# Nanobody design against a Streptomyces ankyrin repeat protein

A tyrosine sits on a helix of the target, an ankyrin repeat domain-containing protein from an unclassified Streptomyces. With a nearby leucine and two alanines, it forms a mostly nonpolar patch bordered by charged residues.

Target sequence: MARPPPRDRPGDPHPGGGRGRPDGPLRRSTRRDPDLHEAAALGLLDRVAEFLAAGSVPADELTAAFWSACHGGQLSTARYLLSERVDLDWIGYGAATPLDIALTSRNEDLIAWLRTVGAPTRAELPPA

Starting nanobody sequence: EVQLVESGGGLVQAGGSLRLSCVASGINIKDHNMAWYRQPPGNERDWVATIYEDMIFSADSVKGRFTVSRDNAKNTLYLQMNSLEPEDTATYYCWDKNNDIWGQGTLVTVSS

That tyrosine is target Y80. In the starting model, the binder's CDR2 loop covers it and neighboring L45, A49 and R79, while CDR1, CDR3 and the framework add contacts. Numbering runs sequentially along each chain rather than following an antibody scheme. All structures and binding effects here are computed, not measured, and may be mistaken.

Each round makes substitutions in the binder and compares the result with the baseline, the best design so far.

Round 1. Y52N+F57M+N98Y changes two CDR2 aromatics and a CDR3 residue. Binder Y52 rests against target Y80 and S83, F57 lies on target L45, A49 and Y80, and N98 grazes target R85. The combination is disfavored by the calculation and is dropped. The variant cannot be placed reliably on the target, and the three effects cannot be separated in this round.

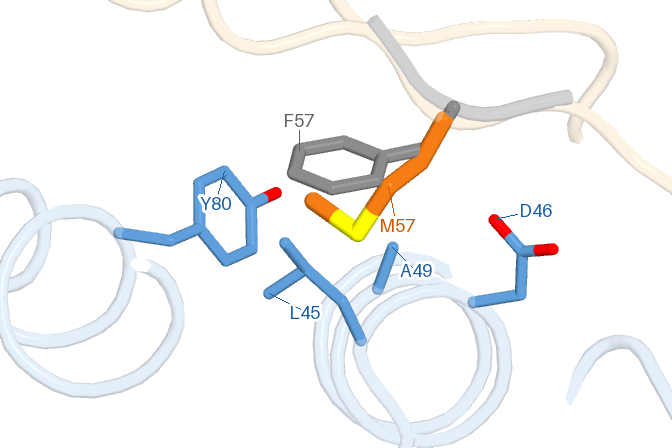
F57M near target L45, D46, A49 and Y80, with the variant laid onto the earlier pose, the old side chain gray, the new one orange and target residues blue. Dashes in these pictures mark polar contacts in a single prediction; the discussion ignores those that don't recur across predictions.

Round 2. N33V replaces a CDR1 asparagine that hydrogen bonds to target S83. The substitution is predicted to be harmless, but brings no gain and is not kept. Valine only brushes target Y80 and S83, the pose shifts, and binder T50 loses its packing against target Y80. The hydrogen bond seems dispensable.

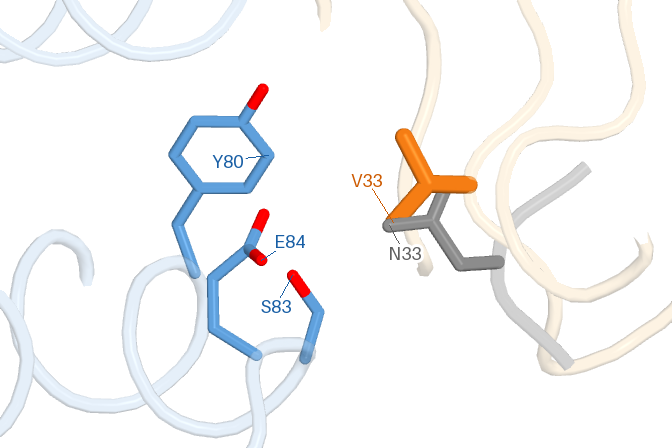
N33V beside target Y80, S83 and E84.

Round 3. D31L puts leucine in place of a CDR1 aspartate that has no consistent contact with the target. Predicted affinity stays about level, and the baseline stands. Although the pose shifts, leucine finds no lasting partner either, so this position probably lies outside the interface.

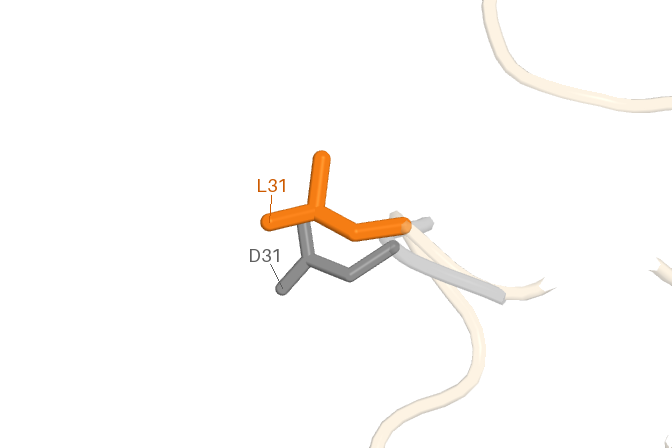
D31L, with the old binder laid onto the new pose and no target residue near enough to draw.

Round 4. F57L+K97E+D100E alters the ring lying on target L45, A49 and Y80, a CDR3 lysine salt-bridged to target E84, and a CDR3 aspartate with no regular partner. The result is a predicted loss, and none is kept. No dependable pose emerges. Glutamate at binder position 97 could repel target E84, but the smaller, branched leucine at 57 may also contribute.

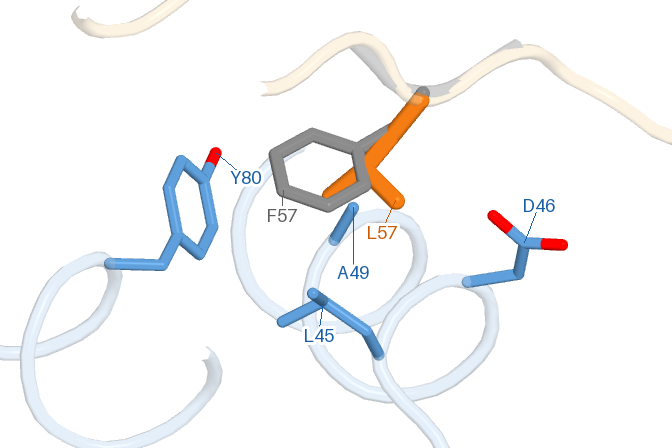
F57L laid onto the earlier pose, near target L45, D46, A49 and Y80.

Round 5. Y52F removes the hydroxyl from the CDR2 ring that contacts target Y80 and S83. The calculation has no real preference, so tyrosine stays. Phenylalanine touches the same residues, although the pose shifts and binder T50 eases off target Y80. The hydroxyl appears to add little.

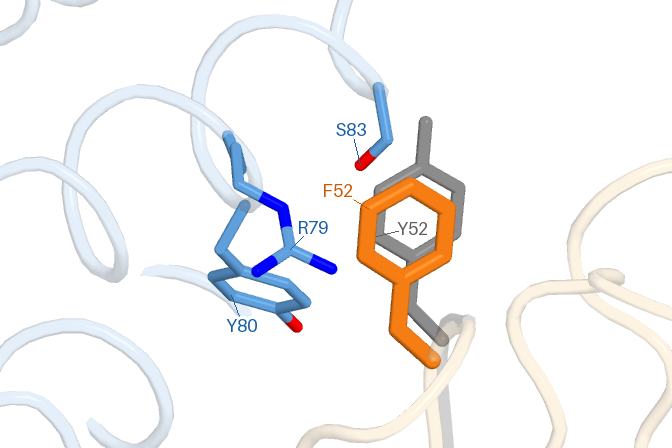
Y52F beside target R79, Y80 and S83.

Round 6. Y52V exchanges that same ring, against target Y80 and S83, for a short branched side chain. By the model, this variant is less likely to bind, and it is set aside. Its placement is uncertain. Since phenylalanine is tolerated, the likely problem is that valine, though nonpolar, lacks the reach and flat surface of a ring.

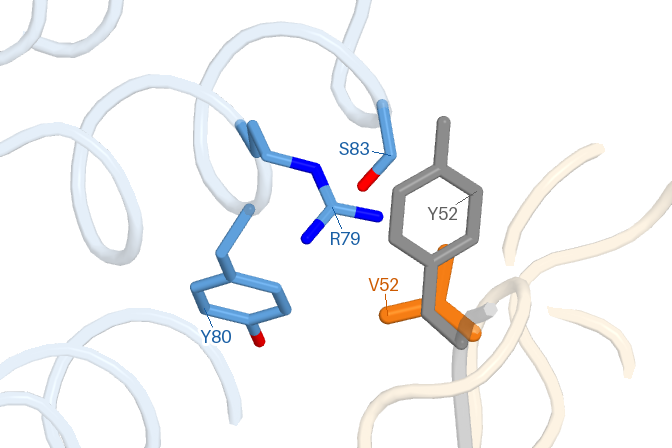
Y52V with target R79, Y80 and S83.

Round 7. T50V+D54L+F57L places aliphatic side chains at three CDR2 positions. Binder T50 touches target Y80, D54 forms a salt bridge with target R79, and F57 covers target L45, A49 and Y80. Predicted affinity falls, and the baseline is unchanged. The model settles on no clear pose. Leucine cannot replace the salt bridge, which is a plausible cost, but no substitution is isolated here.

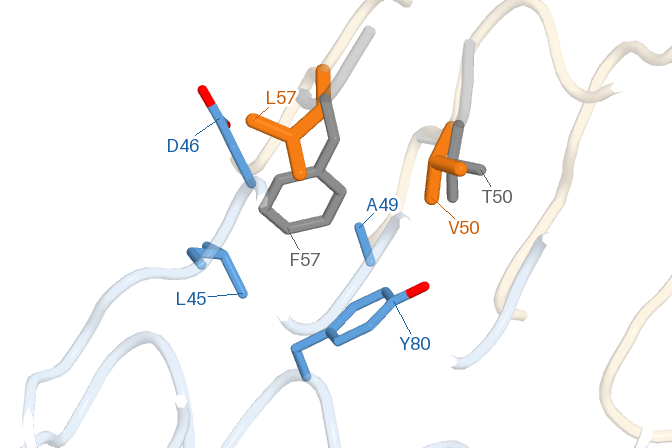
F57L and T50V near target L45, D46, A49 and Y80.

Round 8. Y52E introduces a negative charge where the binder's ring meets target Y80 and S83. It is predicted to be harmful and is discarded. There is no trustworthy pose to inspect. As with valine, loss of aromatic packing is the likely cause, and any attraction to nearby target R79 apparently fails to compensate.

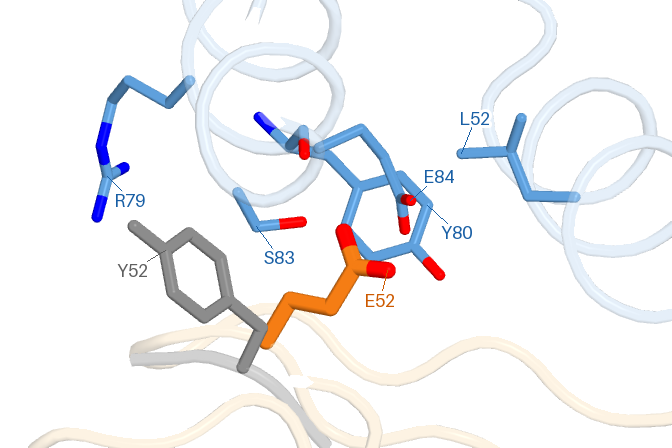
Y52E laid onto the earlier pose, among target L52, R79, Y80, S83 and E84.

Round 9. F57M, now alone, replaces the ring on target L45, A49 and Y80 with a flexible, unbranched side chain. The predicted gain is large, and this becomes the baseline. Methionine keeps those partners in a shifted pose. The backbone of binder S58 now hydrogen bonds to target D46, and framework residues K63 and W102 settle against target D46 and P5, respectively. Binder N33 loses its bond to target S83, and binder T50 loosens from target Y80. Methionine probably molds to the patch better than a rigid ring, letting the adjacent backbone approach. The loss in round 1 therefore points to Y52N, N98Y or both.

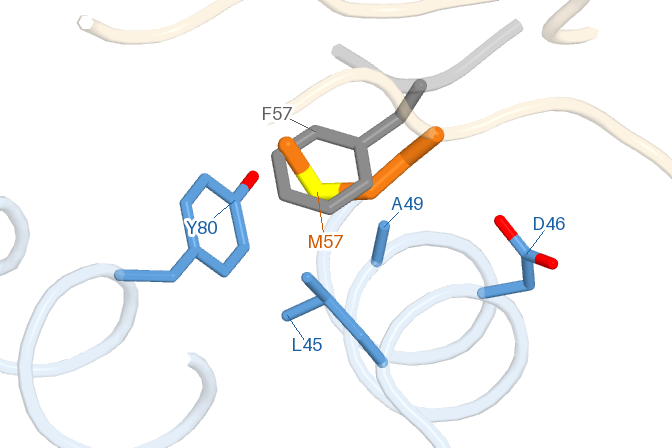
F57M with target L45, D46, A49 and Y80.

Round 10. Y52F is made on the new baseline, where the tyrosine still meets target Y80 and S83. Predicted affinity is essentially unchanged, and the substitution is not carried forward. Phenylalanine preserves both contacts, while binder W102 loses target P5. Again the ring seems to matter more than its hydroxyl.

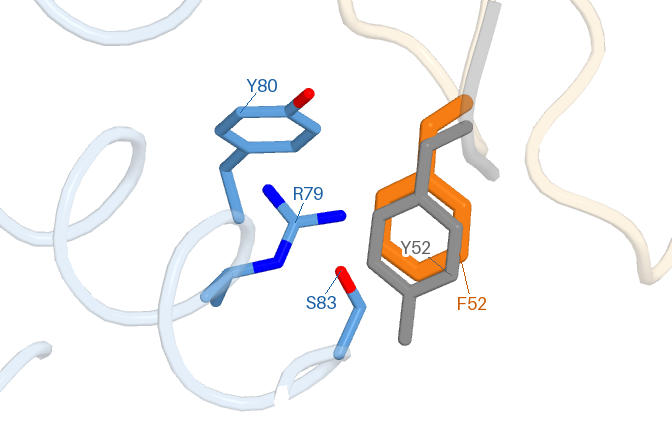
Y52F next to target R79, Y80 and S83.

Round 11. T50Y+M57W+D100S enlarges two CDR2 residues and removes a CDR3 charge. Binder M57 sits on target L45, A49 and Y80, while T50 and D100 only skim target Y80 and R7, respectively. The calculation strongly disfavors the set, which is dropped. No reliable pose is found. Two large rings may crowd the space around target Y80, though their individual effects are unknown.

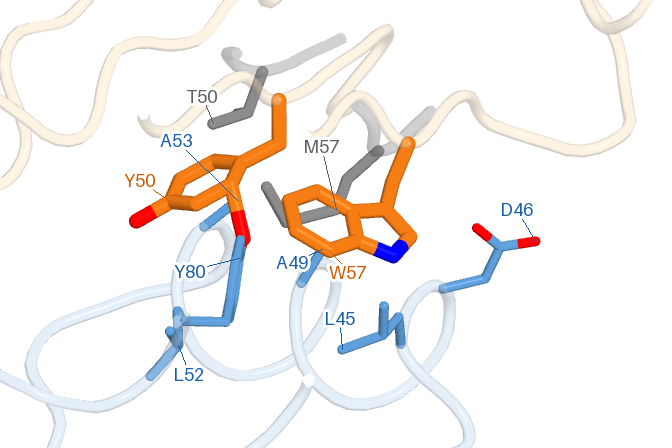
M57W and T50Y near target L45, A49, A53 and Y80.

Round 12. D54L+M55V+M57F changes the aspartate paired with target R79, the methionine spanning target L45, S76, R79 and Y80, and the methionine on target L45, A49 and Y80. Predicted affinity falls sharply, so the baseline holds. The variant has no well-defined placement. Undoing round 9 could explain much of this, with the missing charge and shorter valine as further possible costs.

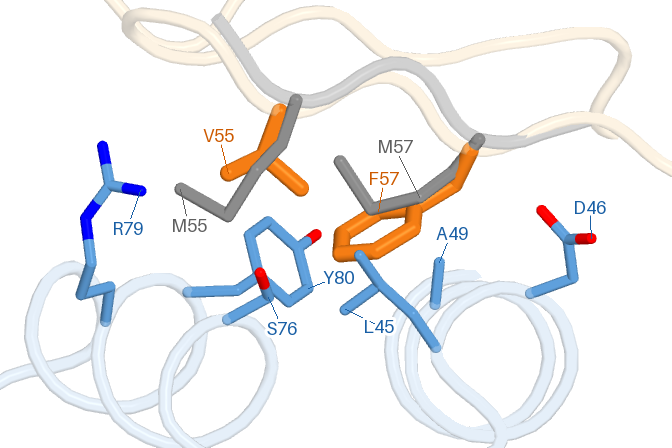
M57F and M55V laid onto the earlier pose, near target L45, A49, S76, R79 and Y80.

Round 13. M57A trims the side chain on target L45, A49 and Y80 to a methyl group. This is a predicted loss, and methionine stays. Alanine contacts target L45 and D46 but no longer packs against A49 or Y80. In the shifted pose, binder T50 meets target Y80, binder D60 forms a salt bridge with target R47, and binder W102 leaves target P5. The new contacts apparently cannot make up for an underfilled nonpolar patch.

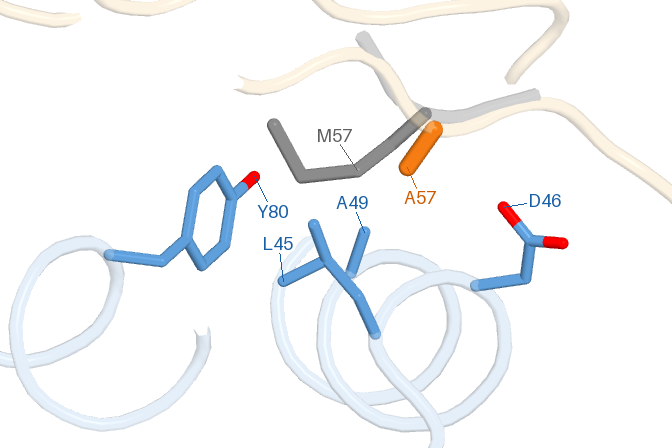
M57A beside target L45, D46, A49 and Y80.

Round 14. M55L puts a branched side chain of similar size at the CDR2 position touching target L45, S76, R79 and Y80. It is predicted to be helpful and joins the baseline. Leucine retains those partners, while binder T50 regains its packing against target Y80 and binder W102 loses target P5. Being less flexible, leucine may fill the same space with less freedom to lose on binding.

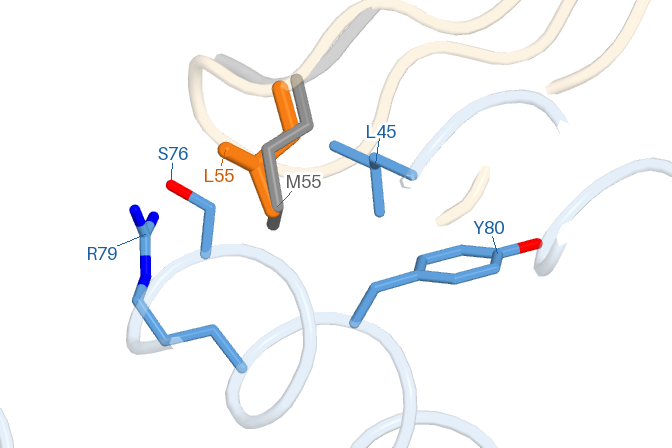
M55L among target L45, S76, R79 and Y80.

Round 15. Y52F+I56T+S58Y falls entirely within CDR2. Binder Y52 leans on target Y80 and S83, I56 grazes target D46, and S58 bonds to that same aspartate through its backbone. Predicted affinity rises, and all three are carried forward. F52 keeps the ring's contacts, T56 lightly touches target L45 and D46, and Y58 retains the backbone bond, while binder L55 loses its packing against target Y80. These contacts do not explain the gain. The neutral results for Y52F alone hint at the other two substitutions, but neither is isolated.

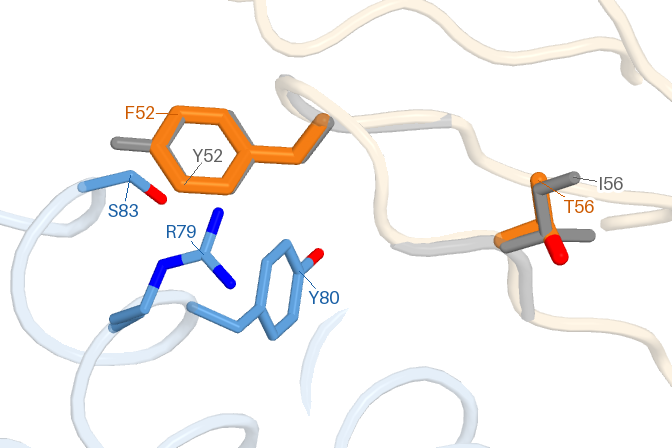
Y52F and I56T, with target R79, Y80 and S83.

Round 16. D54Y swaps the aspartate salt-bridged to target R79 for a neutral aromatic. By the model, the variant is much less likely to bind, and aspartate is retained. The binder adopts a different pose, with the tyrosine against target L45. The charge pair probably helps position CDR2 in a way that nonpolar contact cannot replace.

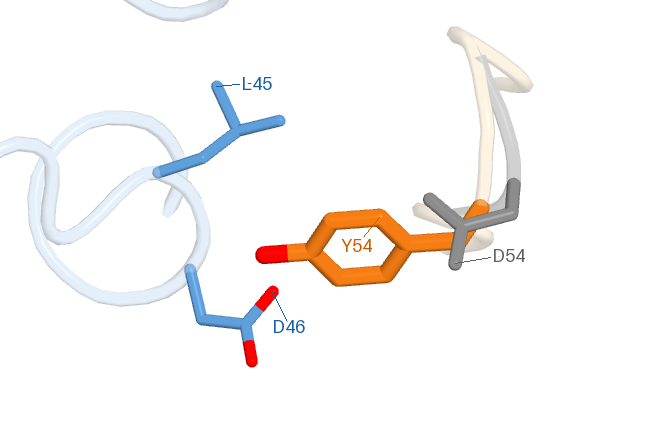
D54Y near target L45 and D46, with the old binder laid onto the new pose.

Round 17. M57F restores the starting residue where methionine contacts target L45, A49 and Y80. A large predicted loss follows, leaving the baseline as it is. Phenylalanine reaches the same residues, but binder L55 loses contact with target L45. Mirroring round 9, this suggests that the ring's shape interferes with the fit of neighboring residues.

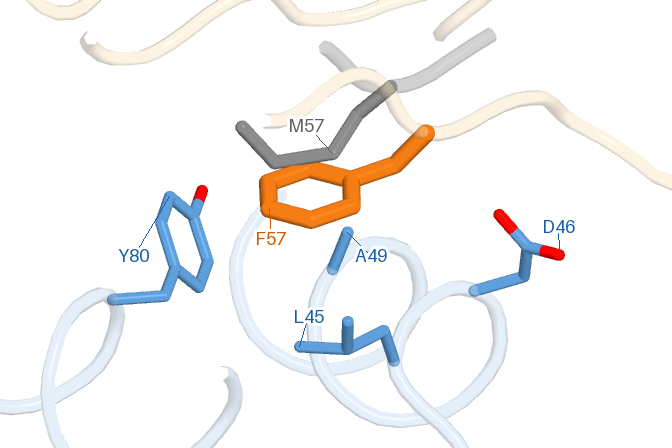
M57F with target L45, D46, A49 and Y80.

Round 18. L55R brings a positive charge to the position lying against target L45, S76 and R79. It is predicted to be very harmful and is not adopted. Arginine still touches target L45 and S76 but not R79, and binder D54 loses its salt bridge to that residue. Repulsion between the two arginines is the likely reason.

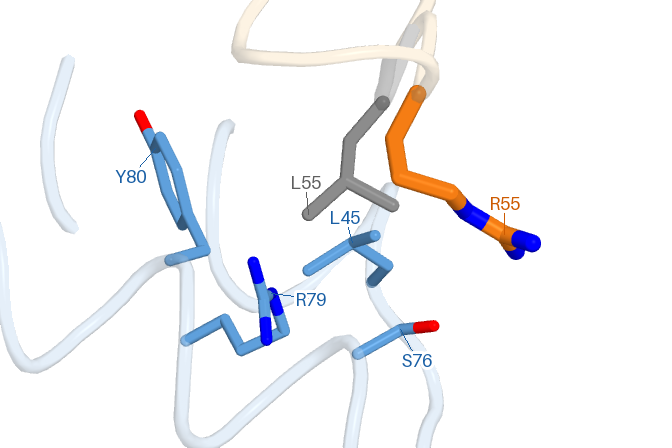
L55R among target L45, S76, R79 and Y80.

Round 19. D54W replaces the aspartate paired with target R79 by the largest aromatic side chain. The variant is strongly disfavored by the calculation and is dropped. Tryptophan lies against target L45 and D46 in a shifted pose, and binder L55 comes away from target R79. As with tyrosine, the lost charge is a likely cause, although added bulk may also matter.

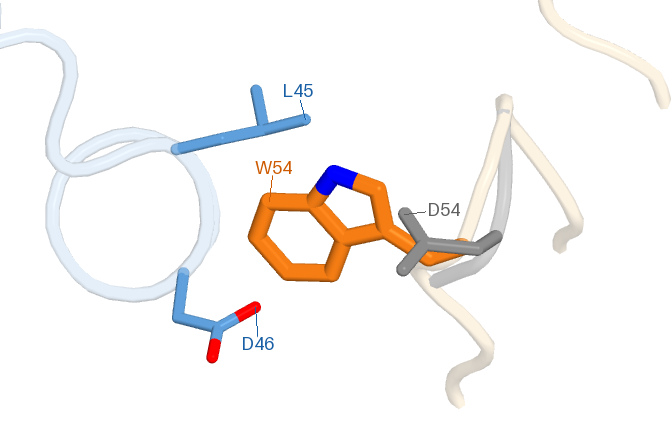
D54W near target L45 and D46, with the old binder laid onto the new pose.

The best design overall is the baseline from round 15, which carries Y52F+M55L+I56T+F57M+S58Y. It shows a large predicted gain over the start, and its interface is modelled with confidence.

Final nanobody sequence: EVQLVESGGGLVQAGGSLRLSCVASGINIKDHNMAWYRQPPGNERDWVATIFEDLTMYADSVKGRFTVSRDNAKNTLYLQMNSLEPEDTATYYCWDKNNDIWGQGTLVTVSS

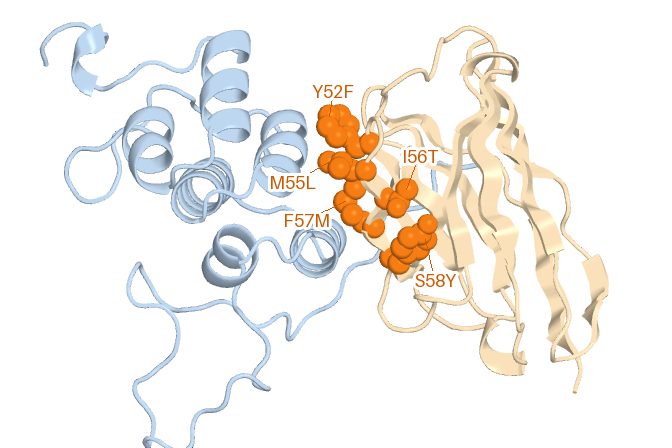
The whole final complex, with the target pale blue, the binder pale orange and side chains that differ from the start as orange spheres.

The predictions favor a binder whose CDR2 fits closely over target L45, A49 and Y80. Binder position 57 does best with methionine, as alanine seems too small and phenylalanine too bulky or rigid. Position 55 favors leucine, and position 52 an aromatic ring, either phenylalanine or tyrosine, against target Y80 and S83. Binder T50 and framework W47 extend the packing, while T56 and Y58 are supported only as part of a combination.

Around this patch, the favored design matches the target's polar groups. Binder E53 and D54 pair with target R79, binder K63 and the backbone of Y58 engage target D46, and binder K97 and N33 meet target E84. Of these, the aspartate at 54 has the clearest support. The predictions argue against aromatics at binder positions 54 and 57, a positive charge at 55, and removal of the ring at 52.